Reading the interface between a nanobody and a bacterial GIY-YIG protein

The target is a bacterial GIY-YIG domain-containing protein: MKSPCVYILSSKTKVLYIGVTSDLEARLWQHKQKKIPGFTTKYDITTLVHLELLPDMMQAIAREKQLKGWVRAKKIALILEHNPHWEDLSESWYRNSIIIPRDPSTSSG

The binder starts as this nanobody: QVQLVESGGALVQPGGSLRLSCAASGFTVRLVKMRWYRQAPGKEREWVAGMTPGRGRTSYEDSVKGRFTISRDDARNTVYLQMNSLKPEDTAVYYCNVYSLIDYWGQGTQVTVSS

The two are predicted to dock like this:
Amino acid sequence: MKSPCVYILSSKTKVLYIGVTSDLEARLWQHKQKKIPGFTTKYDITTLVHLELLPDMMQAIAREKQLKGWVRAKKIALILEHNPHWEDLSESWYRNSIIIPRDPSTSSG
Amino acid sequence: QVQLVESGGALVQPGGSLRLSCAASGFTVRLVKMRWYRQAPGKEREWVAGMTPGRGRTSYEDSVKGRFTISRDDARNTVYLQMNSLKPEDTAVYYCNVYSLIDYWGQGTQVTVSS
Repeated sequence: MKSPCVYILSSKTKVLYIGVTSDLEARLWQHKQKKIPGFTTKYDITTLVHLELLPDMMQAIAREKQLKGWVRAKKIALILEHNPHWEDLSESWYRNSIIIPRDPSTSSG
Repeated sequence: QVQLVESGGALVQPGGSLRLSCAASGFTVRLVKMRWYRQAPGKEREWVAGMTPGRGRTSYEDSVKGRFTISRDDARNTVYLQMNSLKPEDTAVYYCNVYSLIDYWGQGTQVTVSS
């Protein structure tokens, strides 16, 4: 996916990270492989729980700043609106390369 | 660039079936909420069906429950609307939609249910 977007990552204990990118698949791969030094690597924050598409990076950066200013409860409410079960939205992208093999029936690709 | 292209609209008899397709580009359909809307002549555009991100929980407008099924093919990056037991009141232009913060729409595909 090569579109500007704002995303929210979560740890198992729901520590949240808000990021912005124009290439989510590449960026998320880096987070999951712990190649981005900093907060998400330190706290193992790799679960994609929320995504917003924006027309350009200027608008995506502005949205990222807005979300970072929200209190935790408001961020959680936003996530639960479309992802009430806290699913990893990217799970199917990395199943064969990260979790070997949790479900052999999902390895068809 | 986000693009949505609907196809599969046709003239069908009452009681018939039709499958609509929405080919998406510029984003991954699994990551966002995908919806179908329809607009009959002289009426406002109305929601028909939706699918949440991820594993995709489905929801439907009451008048189409049990007759219509939204589905998604992640490998083809395509959303479908299977329409069964079609009625004349299902006649409309059908639109694929993605909402993440901004609405993106396709051009629509015409479905006509008439004897």

The site centers on the target's strand residues L48, L51, E52 and L53. Around them lie helix residues such as L24, E25, L28, R63 and W93, the N-terminus, and a loop carrying E87 and L89. Both chains are numbered sequentially, without an antibody scheme.

Every structure here is modeled, and every binding outcome is a prediction rather than a measurement. Each round makes replacements in the best binder so far, called the template.

What does R57Q+L101W do, in CDR2 and CDR3? The pair is predicted to be tolerated, with no real gain, so the template stays. Q57 gives up a salt bridge to target E87 and a hydrogen bond to H85. W101 keeps leucine's contacts with target L54 and R63 and adds E52. Losses and gains may cancel.

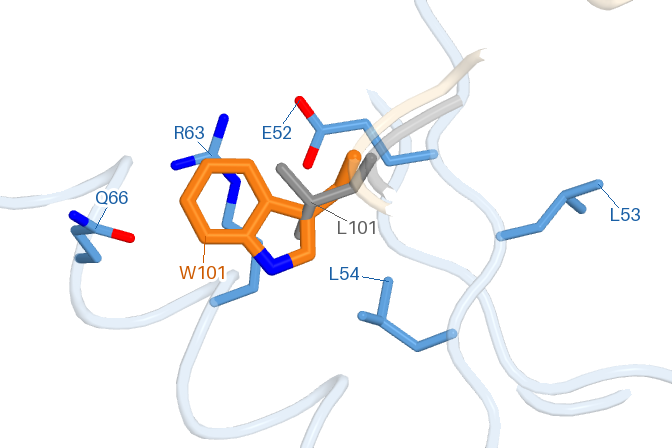
L101W beside target E52, L54 and R63, with the old side chain gray, the new one orange and target residues blue. Throughout, dashed lines are the polar contacts of just the one model drawn; the text follows the consensus of the predictions, so the two can differ.

How does L31M+I102T fare, in CDR1 and CDR3? Predicted affinity is about the same, and neither replacement is kept. The flexible M31 retains target L51, L89 and W93 while reaching L48 and S90, and T102 rests against target P55 as isoleucine does. Touching more residues need not improve a design.

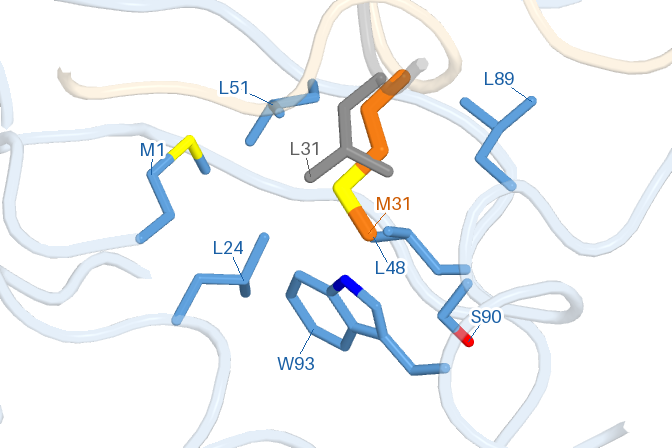
L31M among target L48, L51, L89, S90 and W93.

What about R30S+S100T, in the same two loops? This design is predicted to bind far more tightly and becomes the template. R30 hydrogen-bonds to target S92, whereas S30 only grazes that area. T100 keeps serine's hydrogen bond to the target's L53 backbone and trades the one to L51 for packing. Its added methyl group may suit the strand, but neither replacement is tested alone, and contacts elsewhere are both gained and lost.

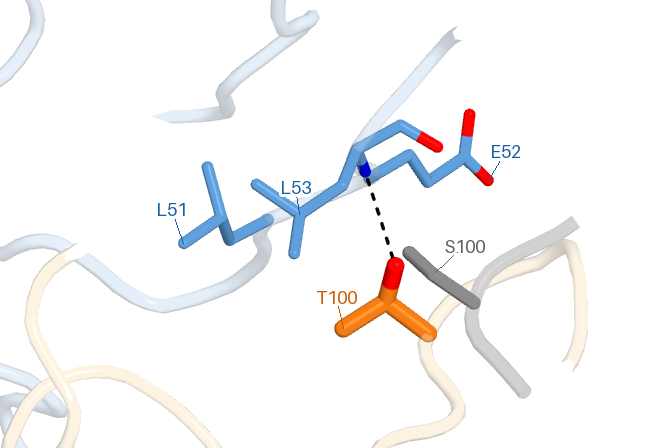
S100T beside target L51, E52 and L53.

What follows from G26R+Y104T, in CDR1 and CDR3? The pair is predicted to be severely damaging and is dropped. In the template, the G26 backbone hydrogen-bonds to target S3, while Y104 lies against target L53 and bonds to its backbone. The variant cannot be placed reliably, so its contacts are unknown. Crowding near the target's N-terminus or loss of tyrosine's reach could be responsible.

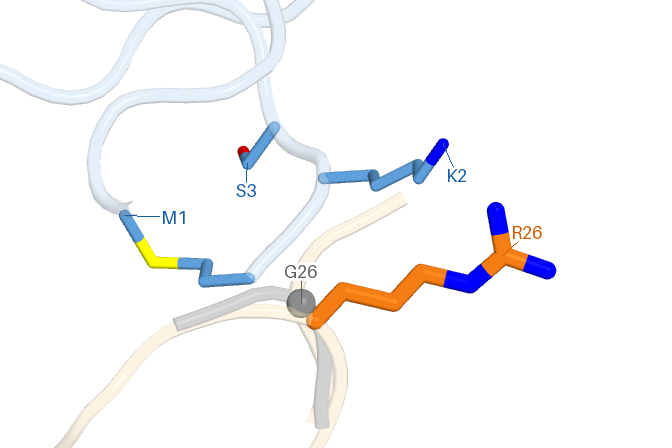
G26R near target M1, K2 and S3.

How does the binder take V32S+R57K, in CDR1 and CDR2? Predicted affinity is much lower, and the template stands. V32 ordinarily meets target L51, and R57 pairs with target E87, but no dependable arrangement emerges for the variant. Serine removes nonpolar surface, and lysine keeps the charge with a different geometry. Either might matter.

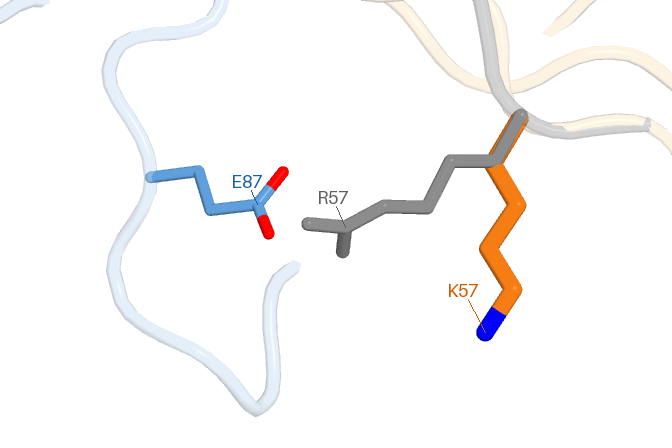
R57K near target E87, with the variant laid onto the template's pose.

What happens with G54I alone, in CDR2? It is computed to be strongly unfavorable and is set aside. The G54 backbone hydrogen-bonds to target S92, while the isoleucine variant has no trustworthy binding position. A bulky, branched side chain may not fit this part of the loop.

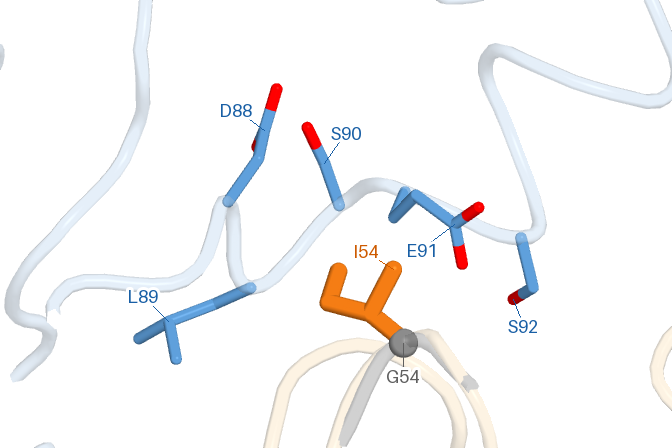
G54I overlaid on the template's pose, near target L89, E91 and S92.

Where does T28L+Y104R lead, in CDR1 and CDR3? The variant is predicted to bind far more weakly and is discarded. The template's T28 hydrogen-bonds to target E25, which leucine's side chain cannot do, and arginine removes the aromatic ring beside target L53. Both are plausible costs, though the new complex is too uncertain to inspect.

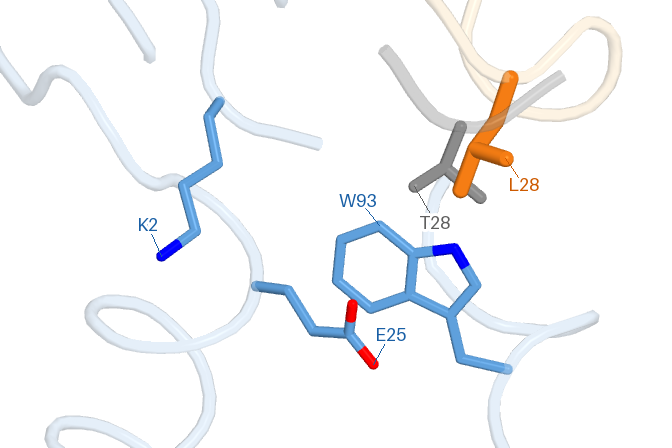
T28L near target K2, E25 and W93.

What is the effect of P53I in CDR2? It is predicted to be very damaging, so proline stays. P53 sits against target L89, and the variant finds no convincing fit. Since isoleucine is also nonpolar, proline's value probably lies in its compact ring or its restraint on the backbone.

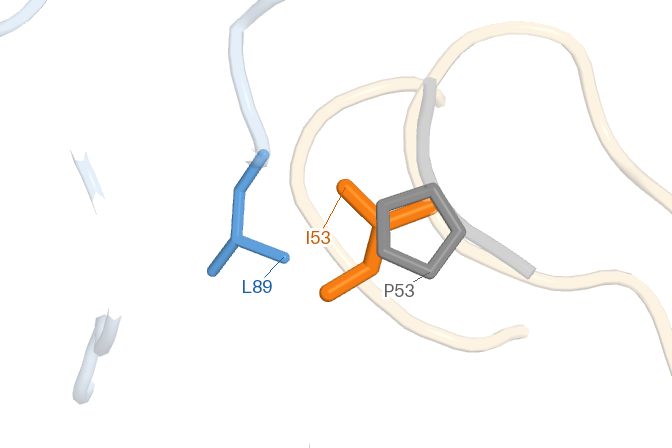
P53I beside target L89.

How does Y104S do by itself, in CDR3? Predicted affinity is far lower, and tyrosine is retained. The variant's placement is unresolved, but serine seems too short to reproduce tyrosine's packing and hydrogen bond at target L53. Losing Y104 could therefore be enough to explain the two earlier pairs that replace it, although their other replacements may also hurt.

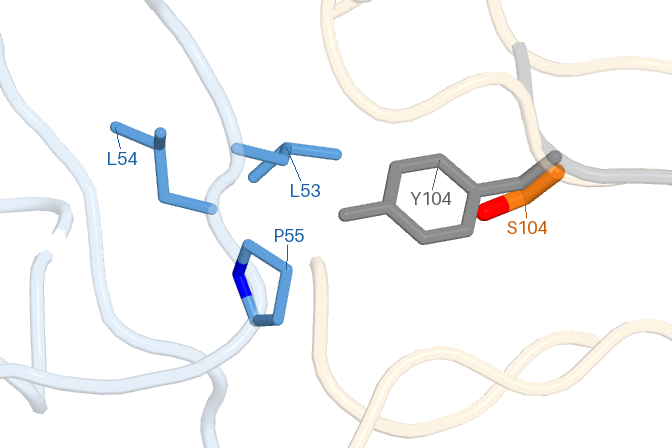
Y104S laid onto the template's pose, beside target L53, L54 and P55.

And F27V, in CDR1? It is computed to be highly unfavorable and is not kept. F27 also leans on target L53, and with valine there is no reliable model of the complex. The smaller side chain may fall short of that leucine or leave CDR1 poorly supported.

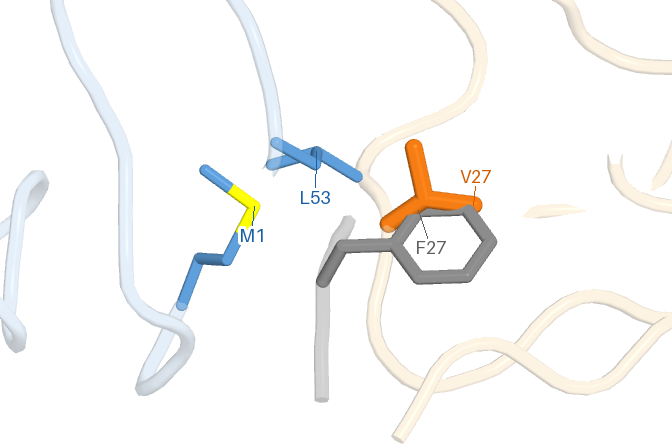
F27V near target M1 and L53.

What does L31K bring to CDR1? This variant is predicted to bind much more weakly, leaving the template unchanged. L31 currently touches target S90, beside a cluster of leucines and W93. Lysine's contacts cannot be established, but bringing a charge into such nonpolar surroundings is likely to be costly.

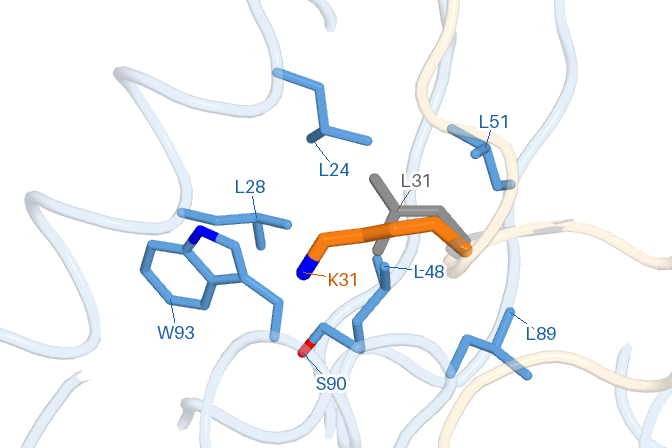
L31K overlaid on the template's pose, among target L24, L28, L48, L51, S90 and W93.

What comes of L101G, in CDR3? It is predicted to be severely damaging and is rejected. L101 lies against target E52, L54 and R63, whereas the glycine variant has no clear bound position. Removing the side chain presumably sacrifices that packing and may loosen the loop.

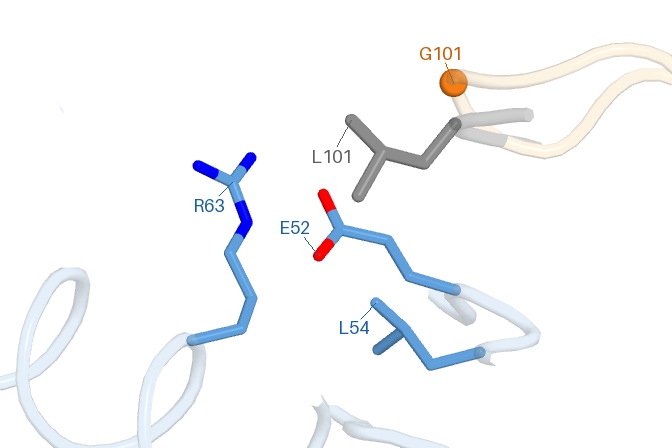
L101G laid onto the template's pose, near target E52, L54 and R63.

What happens with G54A, in CDR2? It is predicted to be advantageous and joins the template. Glycine's backbone hydrogen bond to target S92 gives way to alanine packing against L89. Elsewhere, binder L31 regains target L89 and W93, and binder T28 also meets that tryptophan. Taken with G54I, this suggests room for a methyl group but not for a large branched side chain.

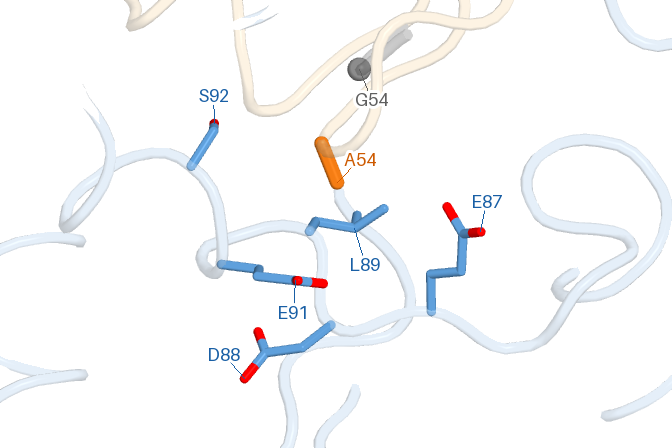
G54A beside target E87, L89 and S92.

How does T100N fare, in CDR3? Predicted affinity is much lower, so threonine remains. T100 contacts target L51 and E52 and hydrogen-bonds to the L53 backbone, while the variant cannot be positioned with any certainty. Asparagine can form hydrogen bonds too, but its longer amide may fit the strand less well than compact serine or threonine.

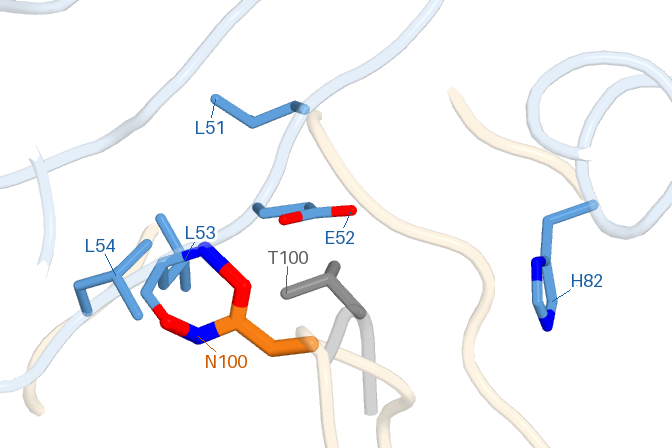
T100N beside target L51, E52 and L53.

What is the effect of L31F, in CDR1? It is computed to be strongly favorable and is carried forward. Leucine touches target L51, L89, S90 and W93. Phenylalanine lets go of L89, keeps the others and extends to target L24, E25, L28 and L48. Binder T28 meanwhile exchanges its contact with target W93 for a hydrogen bond to E25. The broad, rigid ring appears to fill this mostly nonpolar pocket better than leucine, and perhaps better than the flexible methionine tried in a pair.

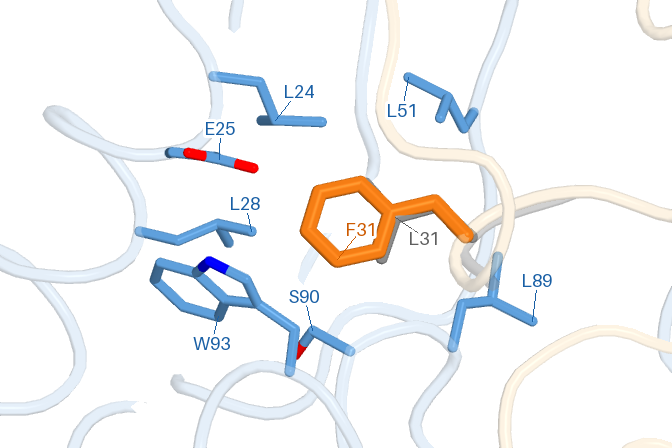
L31F among target L24, E25, L28, L51 and W93.

What about F27Y+T100W, in CDR1 and CDR3? The design is predicted to bind far more weakly and is dropped. Both original residues engage target L53, and no credible complex shows what their successors do. Tryptophan may be too large against the strand, though the hydroxyl added at binder position 27 could also contribute.

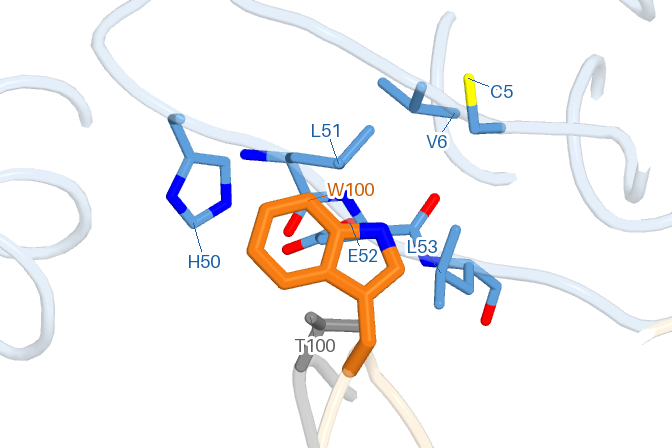
T100W overlaid on the template's pose, near target H50, L51, E52 and L53.

What does F31Y do, in CDR1? It is predicted to be very damaging, and phenylalanine stays. Tyrosine keeps most of the pocket contacts, adds target L89 and a hydrogen bond to E25, and loses W93. These changes alone do not explain so large a drop. Possibly the new bond fails to repay the cost of burying a hydroxyl.

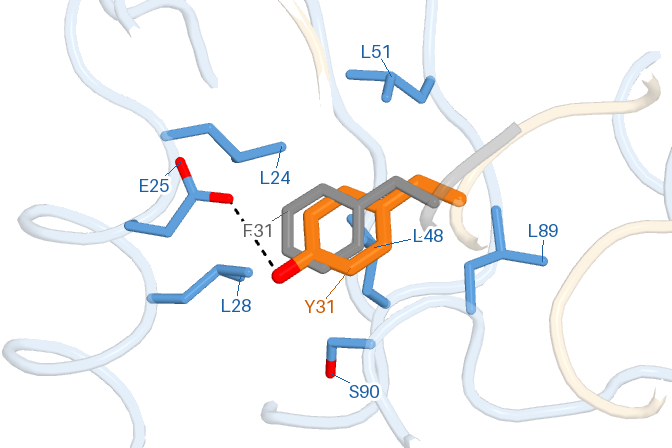
F31Y among target L24, E25, L28, L48, L51 and L89.

The best design overall carries R30S+L31F+G54A+S100T. It is predicted to bind far more tightly than the starting nanobody, and its interface is modeled with confidence. Its sequence is: QVQLVESGGALVQPGGSLRLSCAASGFTVSFVKMRWYRQAPGKEREWVAGMTPARGRTSYEDSVKGRFTISRDDARNTVYLQMNSLKPEDTAVYYCNVYTLIDYWGQGTQVTVSS

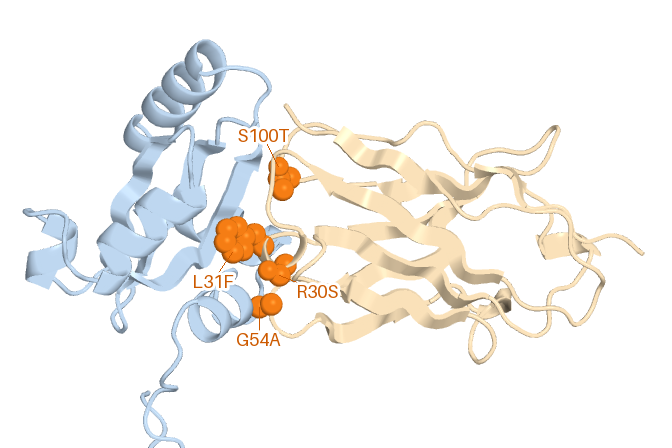
The whole final complex, with the target pale blue, the binder pale orange and side chains that differ from the start as orange spheres.

Against this target, the predictions favor closely fitted nonpolar side chains supported by hydrogen bonds to the target's backbone. Binder position 31 does best with phenylalanine in the pocket lined by target L24, L28, L48, L51 and W93. Along the target's L51 to L54 stretch, the binder is best served by aromatic F27 and Y104, a substantial side chain at 101 and compact T100, whose gain is seen only together with S30. Against target L89, the preferred binder residues are proline at 53 and alanine at 54. Binder arginines 55 and 57 complement the target's acidic E87, although their individual value is untested.

The predictions argue against a charge or a tyrosine hydroxyl at binder position 31, isoleucine at 53 or 54, side chains larger than threonine at 100, and trimming those at 27, 101 or 104. Fit appears to count for more here than simply adding a contact or a hydrogen bond.